# Reading an Antibody Interface on a DUF2187 Domain, One Substitution at a Time

Picture the surface first. The antibody covered a mixed patch of the target. In the middle ran strand residues, with R55, V57 and A59 on one strand and K28 on another. Beside them sat a short helical stretch, N48, E51 and L52, with Q53 and Y54 in the loop that follows. At one edge lay a polar loop, N15 to N17. So the patch offered greasy ground, hydrogen-bonding groups and charges of both signs.

The target was a DUF2187 domain-containing protein from Lactobacillaceae; DUF stands for "domain of unknown function". The structures and the outcomes here were all computed, and nothing was measured.

Target sequence: MAQISVGDRVKCQKNGNTDYDFYAKVEKIYENSAFVTITHYDLRDDINVAELQYRAVIALKKMKPAKPTAGEAKQLQAVSAAMLAE

The binder was an antibody Fv, a heavy and a light variable domain. I mark their residues H: and L:, and residues without a prefix belong to the target. Numbering simply runs along each chain, not by an antibody scheme.

Starting antibody, the first parent sequence: VH: EVQLLQSGAELVRPGALVKLSCKASGFTFTSYKIHWVKQRPEQGLEWFGWINVSDGVKIYDPKFQGKASITADTSSNTAYLQLSSLTSEDTAVYYCAGSDVRRFYMEYWGQGTSVTVSS VL: DVLMTQTPLSLPVSLGDQASISCRSSQSLLGKQGNHFLEWYLQKPGQSPKLLIYKLSNRASGVPDRFSGSGSGTDFTLKISRVEAEDLGVYYCFQTKDMPFTFGGGTKLEIK

Computed backbone of the complex, before any changes:
């Protein structure tokens, strides 16, 4: 099992927080879970991710090191600071 | 009506263990996180952890690691807080509070349980 | 831990006055999407805390529009435009940017 560290990019399995899997950056690690900020998510989770304020706590066993593929990056909603420049 | 009903006051001796309950009604228990908050007069409110009832994931403030144990029983819609190795510093009112699993702020609050640790 | 500092500790007012309560955080509470991880809770005498304001400026269900939250970064304000007797109690700011989540020390709103 790959070791997860702060700063890692991970793919997280869906749970009660979201309806679909998502990609995130690890911000803090706890005993059996991590606090992550969501980087890419399925647009169908747009309301759920907004309610989460773009972060979640996910069990370590439900995540693995990964970044979106080029194809996924085109299909997934990226979290962007540009929409907030107003 | 959404309600979190907490167990009654506890008077216990130092070194003892106590288990407090928080029974939920009026919402789908597995769609919520149950937070725990401690209140001493000098310190105000202190958040110290939660359990996400949808997936069982628990988070503790490091200062409460080993002191507090948070659990939930979905068959009875009840969350529990166990406090161990009690000292006078544990004398406080303990609140449970609920948030939707997709939110981090505490929308619903129980009435609080007073715990008094006395020699 | 994110330190939350509230001022004043006690705020005596007359009914009908405007009240203003300050909360400062030791770290920015601004998210990448421009959102703020800042809530306000009110604990009336003898009662449990209740959610008053979430995500900086959104009033919780049933909260009158005389309550407004504002601020940015590390500096936040709760305003009550016309204080009523039901508004008396202790106000706490609360951050959810970083674990552990932390409350401010509280501001007691009381009658002169």
């Amino acid at each position: 099992m790959a070791q997860i560290s702060v700063g890692d990019r991970v793919k997280c399995q869906k749970n009660g927080n979201t309806d679909y899997d998502f990609y995130a950056k690890v911000e803090k690690i706890y005993e059996n879970s991590a606090f992550v900020t969501i980087t890419h998510y399925d647009l169908r989770d747009d309301i759920n991710v907004a309610e989460l304020q773009y972060r979640a706590v996910i069990a370590l066993k439900k995540m693995k090191p990964a970044k979106p593929t080029a194809g996924e990056a085109k299909q997934l909603q990226a979290v962007s600071a540009a929409m907030l420049a107003e | 009506e959404v309600q979190l009903l907490q167990s009654g006051a506890e008077l216990v001796r130092p070194g003892a263990l106590v288990k407090l309950s928080c029974k939920a009604s009026g919402f789908t228990f597995t769609s919520y996180k149950i937070h725990w908050v401690k209140q001493r007069p000098e310190q105000g409110l202190e958040w110290f952890g939660w359990i996400n009832v949808s997936d069982g994931v628990k988070i503790y403030d490091p200062k409460f690691q080993g002191k507090a144990s948070i659990t939930a029983d979905t068959s009875s819609n009840t969350a529990y807080l166990q406090l161990s190795s009690l000292t006078s510093e544990d004398t406080a009112v303990y609140y449970c509070a609920g948030s939707d699993v997709r939110r981090f702020y505490m929308e619903y609050w129980g009435q609080g349980t007073s715990v008094t640790v006395s020699s | 831990d994110v330190l939350m500092t509230q001022t004043p500790l006690s705020l005596p007012v007359s009914l009908g006055d405007q009240a203003s309560i300050s909360c400062r955080s030791s770290q920015s509470l601004l998210g990448k999407q421009g959102n703020h991880f800042l809530e306000w809770y009110l604990q009336k005498p003898g009662q449990s805390p209740k959610l008053l304001i979430y995500k900086l400026s959104n009033r919780a269900s049933g909260v009158p529009d005389r309550f407004s939250g504002s601020g940015s970064g590390t500096d936040f304000t709760l305003k009550i435009s016309r204080v009523e007797a039901e508004d008396l109690g202790v106000y706490y700011c609360f951050q959810t940017k970083d674990m552990p989540f932390t409350f401010g020390g509280g501001t007691k709103l009381e009658i002169k």

In the starting model, the heavy chain reached the polar loop through H:D55, which hydrogen-bonded to N15. H:W50, H:V57 and H:I59 covered the strand around V57 and A59. In CDR-H3, H:R102 met N48 and L52, H:R103 paired with E51, and H:F104 lay against L52 and R55. The light chain held the other side, with L:F37 over Q53 and R55 and L:D98 paired with K28.

## Trial 1: L:D98E

We began in CDR-L3, where L:D98 formed a salt bridge with K28. The substitution L:D98E kept the negative charge and lengthened the side chain by one carbon.

The predicted effect was close to neutral, and the parent sequence stayed as it was. In the model, L:E98 made no steady contact with the target, so the defined salt bridge was gone. A plausible reading is that a negative charge in the neighbourhood of K28 was enough, even without a fixed pairing.

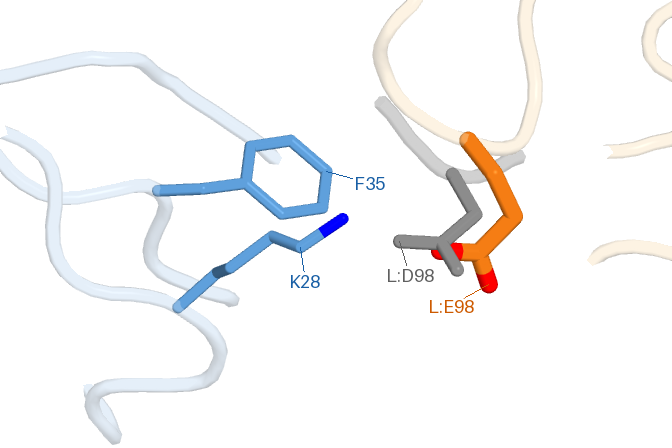
L:D98E beside target residues K28 and F35, with the old side chain in gray, the new one in orange and the target's residues in blue. In every panel, a dashed line is a polar contact in that particular model; only those that persist from model to model count as bonds in the text.

## Trial 2: L:K32I

Next came CDR-L1. L:K32 sat at the rim of the interface, with only a marginal contact to L84. The substitution L:K32I swapped a long, charged side chain for a branched, greasy one.

Predicted binding was stronger, and L:K32I was carried forward into the parent sequence. The new isoleucine rested against Y54 and M83. Both offer nonpolar surface, so the likely reason is that a hydrophobic side chain suited this spot better than a charged one.

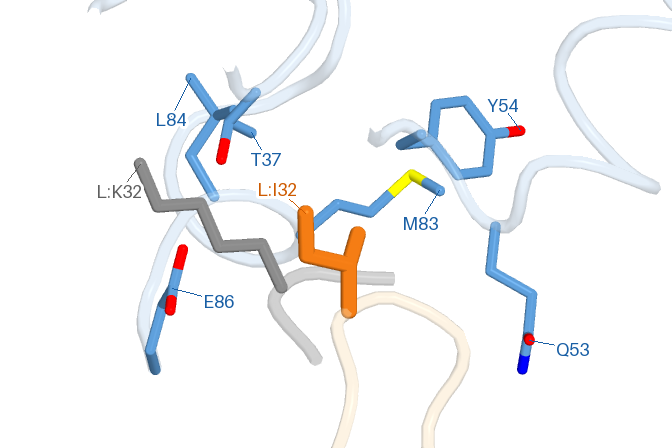
L:K32I near target residues T37, Q53, Y54, M83, L84 and E86.

## Trial 3: H:R102H

Now to CDR-H3. H:R102 hydrogen-bonded to N48, lay against N48 and L52, and shared a backbone-to-backbone hydrogen bond with L52. The substitution was H:R102H, to a shorter, aromatic side chain that can still hydrogen-bond.

The mutant was predicted to bind about as tightly as the parent, which was therefore kept. H:H102 held on to the N48 and L52 contacts, and added a hydrogen bond to the backbone of N17 and packing against N17 and E51. On paper that is a richer set of contacts, yet no predicted gain came with it, and the contacts don't tell us why.

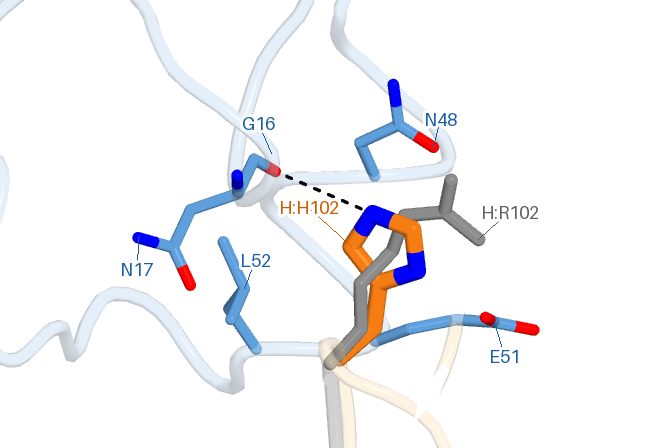
H:R102H near target residues G16, N17, N48, E51 and L52.

## Trial 4: L:G31R

Back in CDR-L1, L:G31 had no side chain to offer and made no steady contact with the target. The substitution L:G31R put a long, positively charged side chain there.

The predicted effect was negative, and the mutant was set aside. L:R31 did find partners: it hydrogen-bonded to the backbone of Q53 and lay against R55. But that placed two positive charges close together, and L:Q33 also lost its packing on Y54. Repulsion between the arginines probably outweighed the new hydrogen bond.

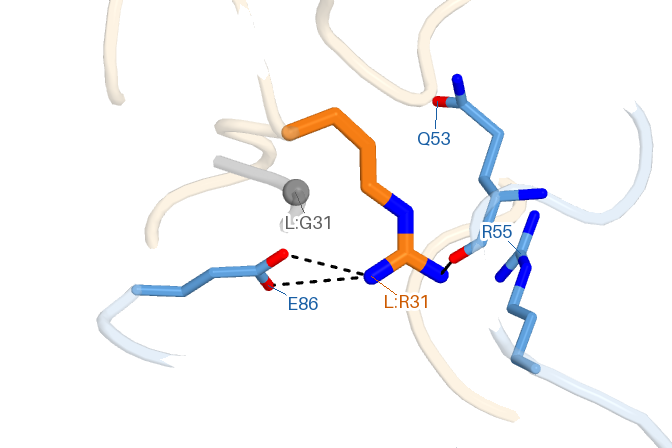
L:G31R near target residues Q53, R55 and E86.

## Trial 5: H:V57F

In CDR-H2, H:V57 was a compact side chain sitting against A59 on the target strand. The substitution H:V57F replaced it with a much larger aromatic ring.

The result was a large predicted loss, and the parent sequence went on unchanged. The modelling could not settle on a trustworthy placement for this mutant, so there are no new contacts to discuss. The likely cause is size: a phenylalanine may simply have been too big for the space that valine filled.

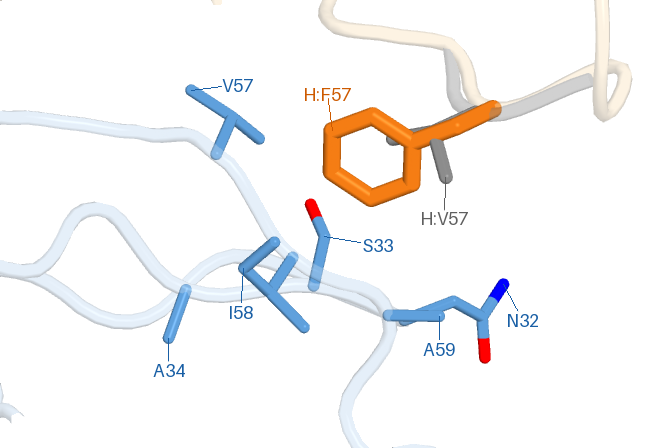
H:V57F, laid onto the earlier design's pose, near target residues N32, S33, A34, V57, I58 and A59.

## Trial 6: L:D98F

We returned to L:D98, still in its salt bridge with K28. This time the substitution was L:D98F, which removed the charge and brought in a bulky ring.

The mutant was predicted to bind far more weakly, and it was dropped. Again the model gave no reliable pose, so what the ring would have touched is unknown. Compare L:D98E, which kept the charge and came out level. Losing the charge opposite K28 probably hurt, and the added bulk may have hurt as well; this mutant can't separate the two.

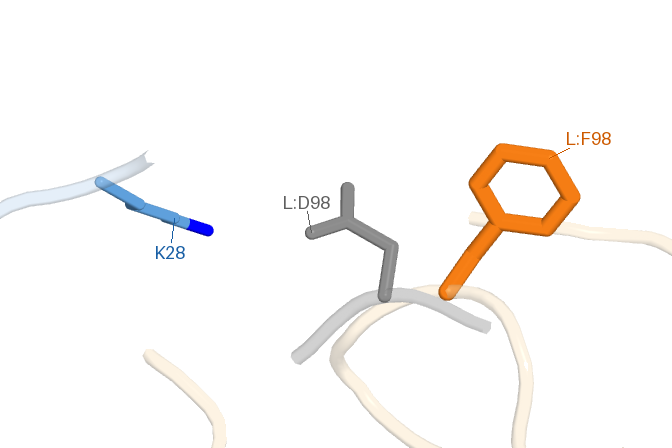
L:D98F near target residue K28.

## Trial 7: H:N52D

Over to the polar loop. H:N52, in CDR-H2, made only a glancing contact with N17. The substitution H:N52D left the size almost the same but exchanged a neutral amide for a negatively charged carboxylate.

There was a predicted gain, and H:N52D joined L:K32I in the parent sequence. H:D52 now hydrogen-bonded to N17, while H:D55 packed on N15 and H:V101 on N17. The improvement probably reflects that added hydrogen bond in a polar part of the target, with the neighbours' closer fit perhaps contributing.

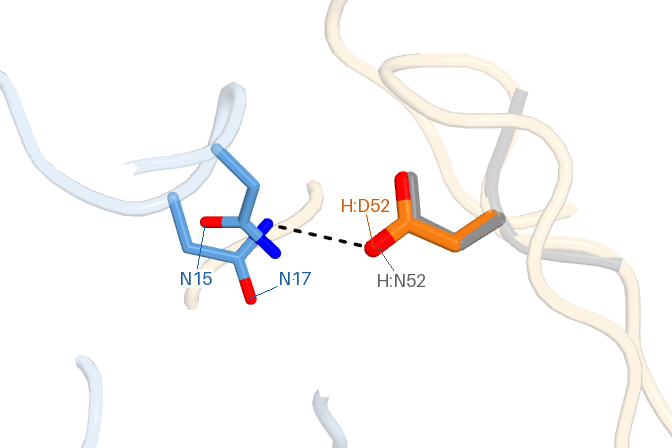
H:N52D near target residues N15 and N17.

## Trial 8: H:V101L

One of those neighbours was the next to change. H:V101, in CDR-H3, packed on N17. The substitution H:V101L added a single carbon to a side chain that stayed greasy.

Predicted binding was weaker, so the valine was retained. H:L101 leaned on G16 instead of N17. H:R102 gained a hydrogen bond to the backbone of G16, but H:D55 lost its packing on N15. Since the character of the side chain hardly changed, the slightly larger size is the likely culprit, disturbing the fit around this loop.

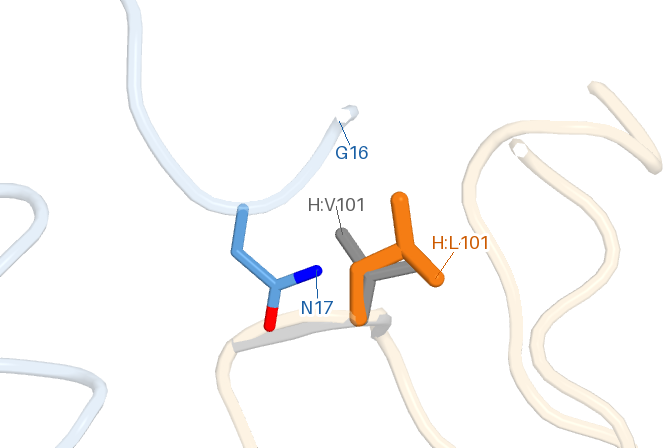
H:V101L near target residues G16 and N17.

## Trial 9: L:K55G

In CDR-L2, L:K55 laid its long side chain against Q53. The substitution L:K55G took that side chain away altogether.

In prediction, almost nothing happened: the mutant ranked level with its parent, which stayed in place. L:G55 made no steady contact with the target, and H:D100 now sat near E51, two like charges close together. Even so, no clear penalty appeared. The lysine's packing on Q53 seems to have contributed little.

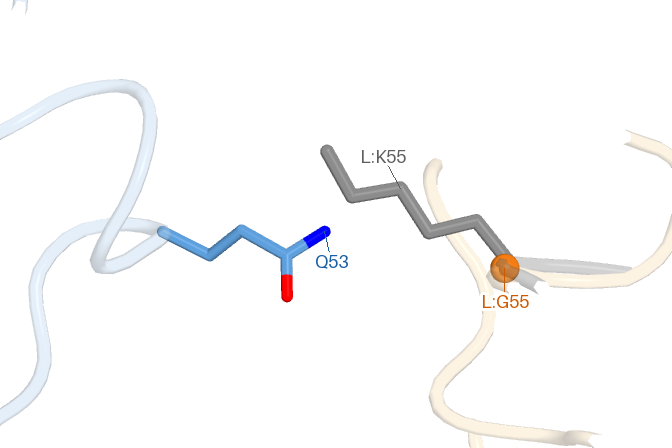
L:K55G near target residue Q53.

## Trial 10: H:S54E

Between H:D52 and H:D55 in CDR-H2 sat H:S54, small and polar, just grazing G16 and N17. The substitution H:S54E made it longer and negatively charged.

This one was predicted to bind more weakly, and the serine stayed. H:E54 only skimmed N15 and G16, and H:D55 lost its packing on N15. Across the interface, L:K55 left Q53 and formed a salt bridge with E51, which evidently did not rescue the prediction. A likely reason is that a larger, charged side chain fitted poorly in a loop already lined with two aspartates.

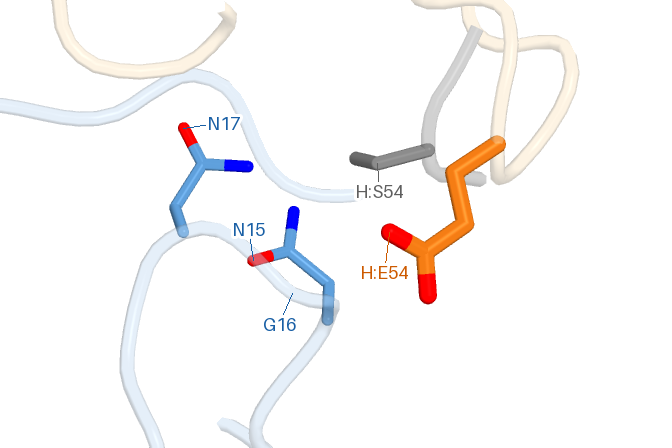
H:S54E near target residues N15, G16 and N17.

## Trial 11: H:R103E

H:R103, in CDR-H3, formed a salt bridge with E51. The substitution H:R103E reversed its charge.

The predicted effect was strongly negative, and the parent sequence kept its arginine. H:E103 hardly met E51 at all. L:Q33 picked up a hydrogen bond to Q53, while L:K55 lost its packing there. The charges offer the simplest explanation: an attractive pair had become two negative groups that repel.

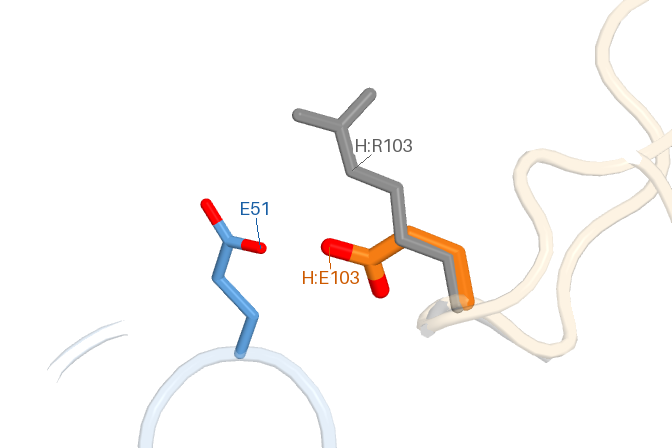
H:R103E near target residue E51.

## Trial 12: L:D98N

Here was L:D98 and its K28 salt bridge once more. The substitution L:D98N kept nearly the same size and shape and removed only the charge.

It brought a predicted loss, and the aspartate was kept. L:N98 made no steady contact with the target. Neither had L:E98, yet that mutant had held level. Set side by side, the two suggest that the negative charge mattered more here than any one fixed contact.

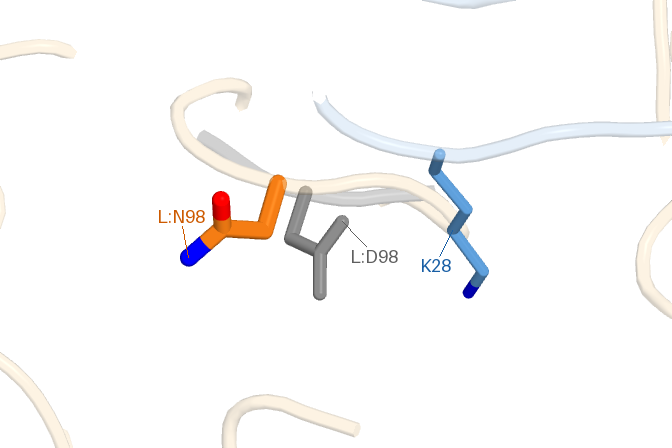
L:D98N near target residue K28.

## Trial 13: L:I32V

L:I32, the isoleucine carried forward earlier, packed on Y54 and M83. The substitution L:I32V trimmed it by one carbon.

The prediction barely moved, and the isoleucine remained. L:V32 touched the same two residues, Y54 and M83. Presumably the slightly smaller greasy side chain still covered enough of them.

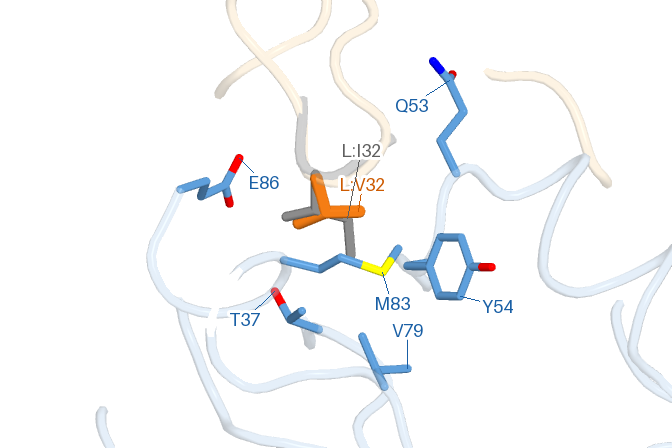
L:I32V near target residues T37, Q53, Y54, V79, M83 and E86.

## Trial 14: L:I32L

At the same position, with the same contacts to Y54 and M83, came L:I32L. This substitution kept the size and moved the branch point.

Once more the mutant and its parent were predicted to be about equal, and nothing was carried forward. L:L32 also packed on Y54 and M83. The position appeared to call for an aliphatic side chain without being particular about its shape.

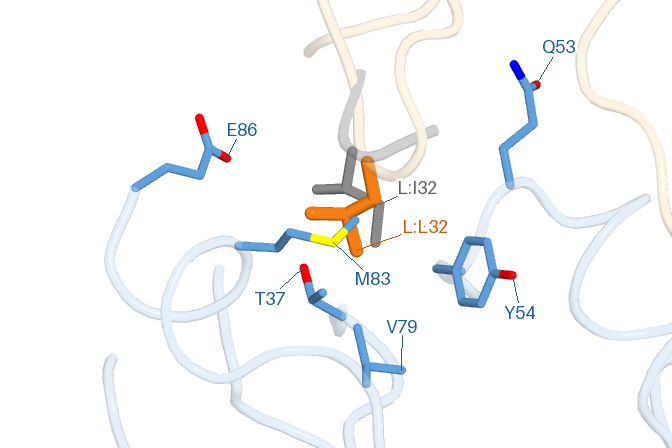
L:I32L near target residues T37, Q53, Y54, V79, M83 and E86.

## Trial 15: H:F104Y

Near the middle of the interface, in CDR-H3, H:F104 lay against R55. The substitution H:F104Y added a hydroxyl group to the ring.

No clear change in binding was predicted, and the phenylalanine stayed. The contacts, though, shifted a good deal. H:Y104 hydrogen-bonded to the backbone of L52 and R55 and packed on both. Elsewhere H:R102 let go of E51, L:Q33 of Y54 and L:K55 of Q53. Gains and losses may have cancelled, but the contacts alone can't prove it.

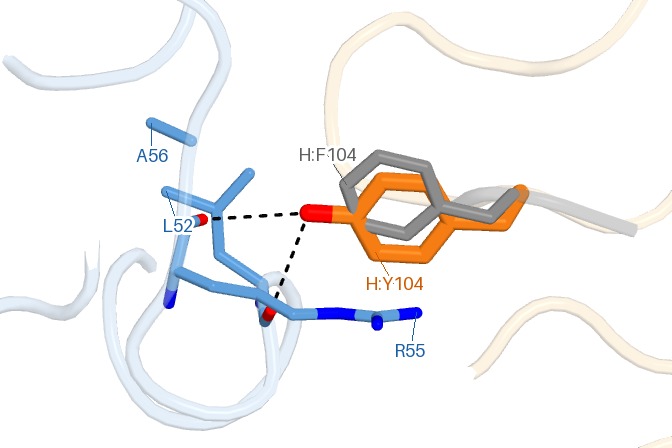
H:F104Y near target residues L52, R55 and A56.

## Trial 16: H:F104W

The same phenylalanine, still against R55, was then replaced by the largest aromatic side chain: H:F104W.

The mutant was predicted to bind more tightly, and H:F104W was carried forward. H:W104 spread over F35, L52, R55, A56 and V57, and hydrogen-bonded to the backbone of L52. L:M99 also came to rest on F35, although H:R102 lost its packing on E51 and L:T96 its hydrogen bond to R55. The likely reason is size: a broad aromatic surface covered much more of this largely nonpolar ground.

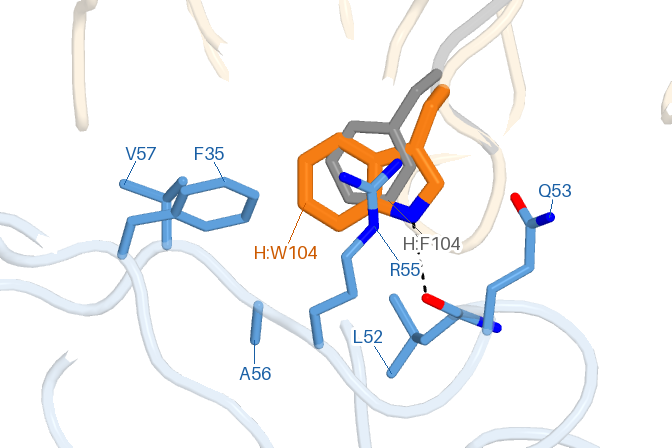
H:F104W near target residues F35, L52, Q53, R55, A56 and V57.

## Where the design ended up

The last parent sequence was also the best overall. It carried three substitutions, L:K32I, H:N52D and H:F104W, and was predicted to bind far more tightly than the starting antibody.

Final sequence: VH: EVQLLQSGAELVRPGALVKLSCKASGFTFTSYKIHWVKQRPEQGLEWFGWIDVSDGVKIYDPKFQGKASITADTSSNTAYLQLSSLTSEDTAVYYCAGSDVRRWYMEYWGQGTSVTVSS VL: DVLMTQTPLSLPVSLGDQASISCRSSQSLLGIQGNHFLEWYLQKPGQSPKLLIYKLSNRASGVPDRFSGSGSGTDFTLKISRVEAEDLGVYYCFQTKDMPFTFGGGTKLEIK

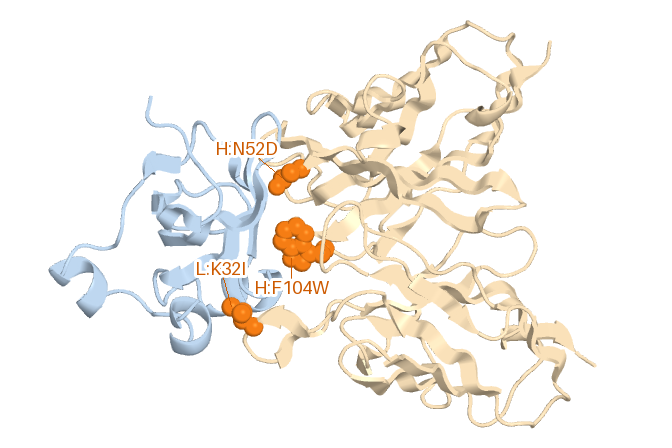
The whole final complex, with the target in pale blue, the binder in pale orange and the side chains that differ from the start as orange spheres.

## What this target wants from a binder

Over the central strand and L52, the predictions favoured a large aromatic side chain at H:104. Tryptophan did best, while tyrosine and phenylalanine ranked level. Nearby, H:57 favoured compact valine against A59, and phenylalanine there was badly received.

Charges had to match. The predictions favoured a positive side chain at H:103 facing E51, and a negative one at L:98 near K28, where glutamate served about as well as aspartate but asparagine and phenylalanine did not. At L:31, an arginine close to R55 was best avoided.

At the polar loop, they favoured aspartate at H:52 to reach N17, valine rather than leucine at H:101, and serine rather than glutamate at H:54. Beside Y54 and M83, L:32 favoured an aliphatic side chain, with isoleucine, valine and leucine about equal.

Some positions looked forgiving: histidine could stand in for arginine at H:102, and L:55 tolerated glycine. The broader lesson is that a longer list of contacts did not guarantee a better prediction. What paid off was chemistry matched to the local surface, in a side chain of a size that fitted.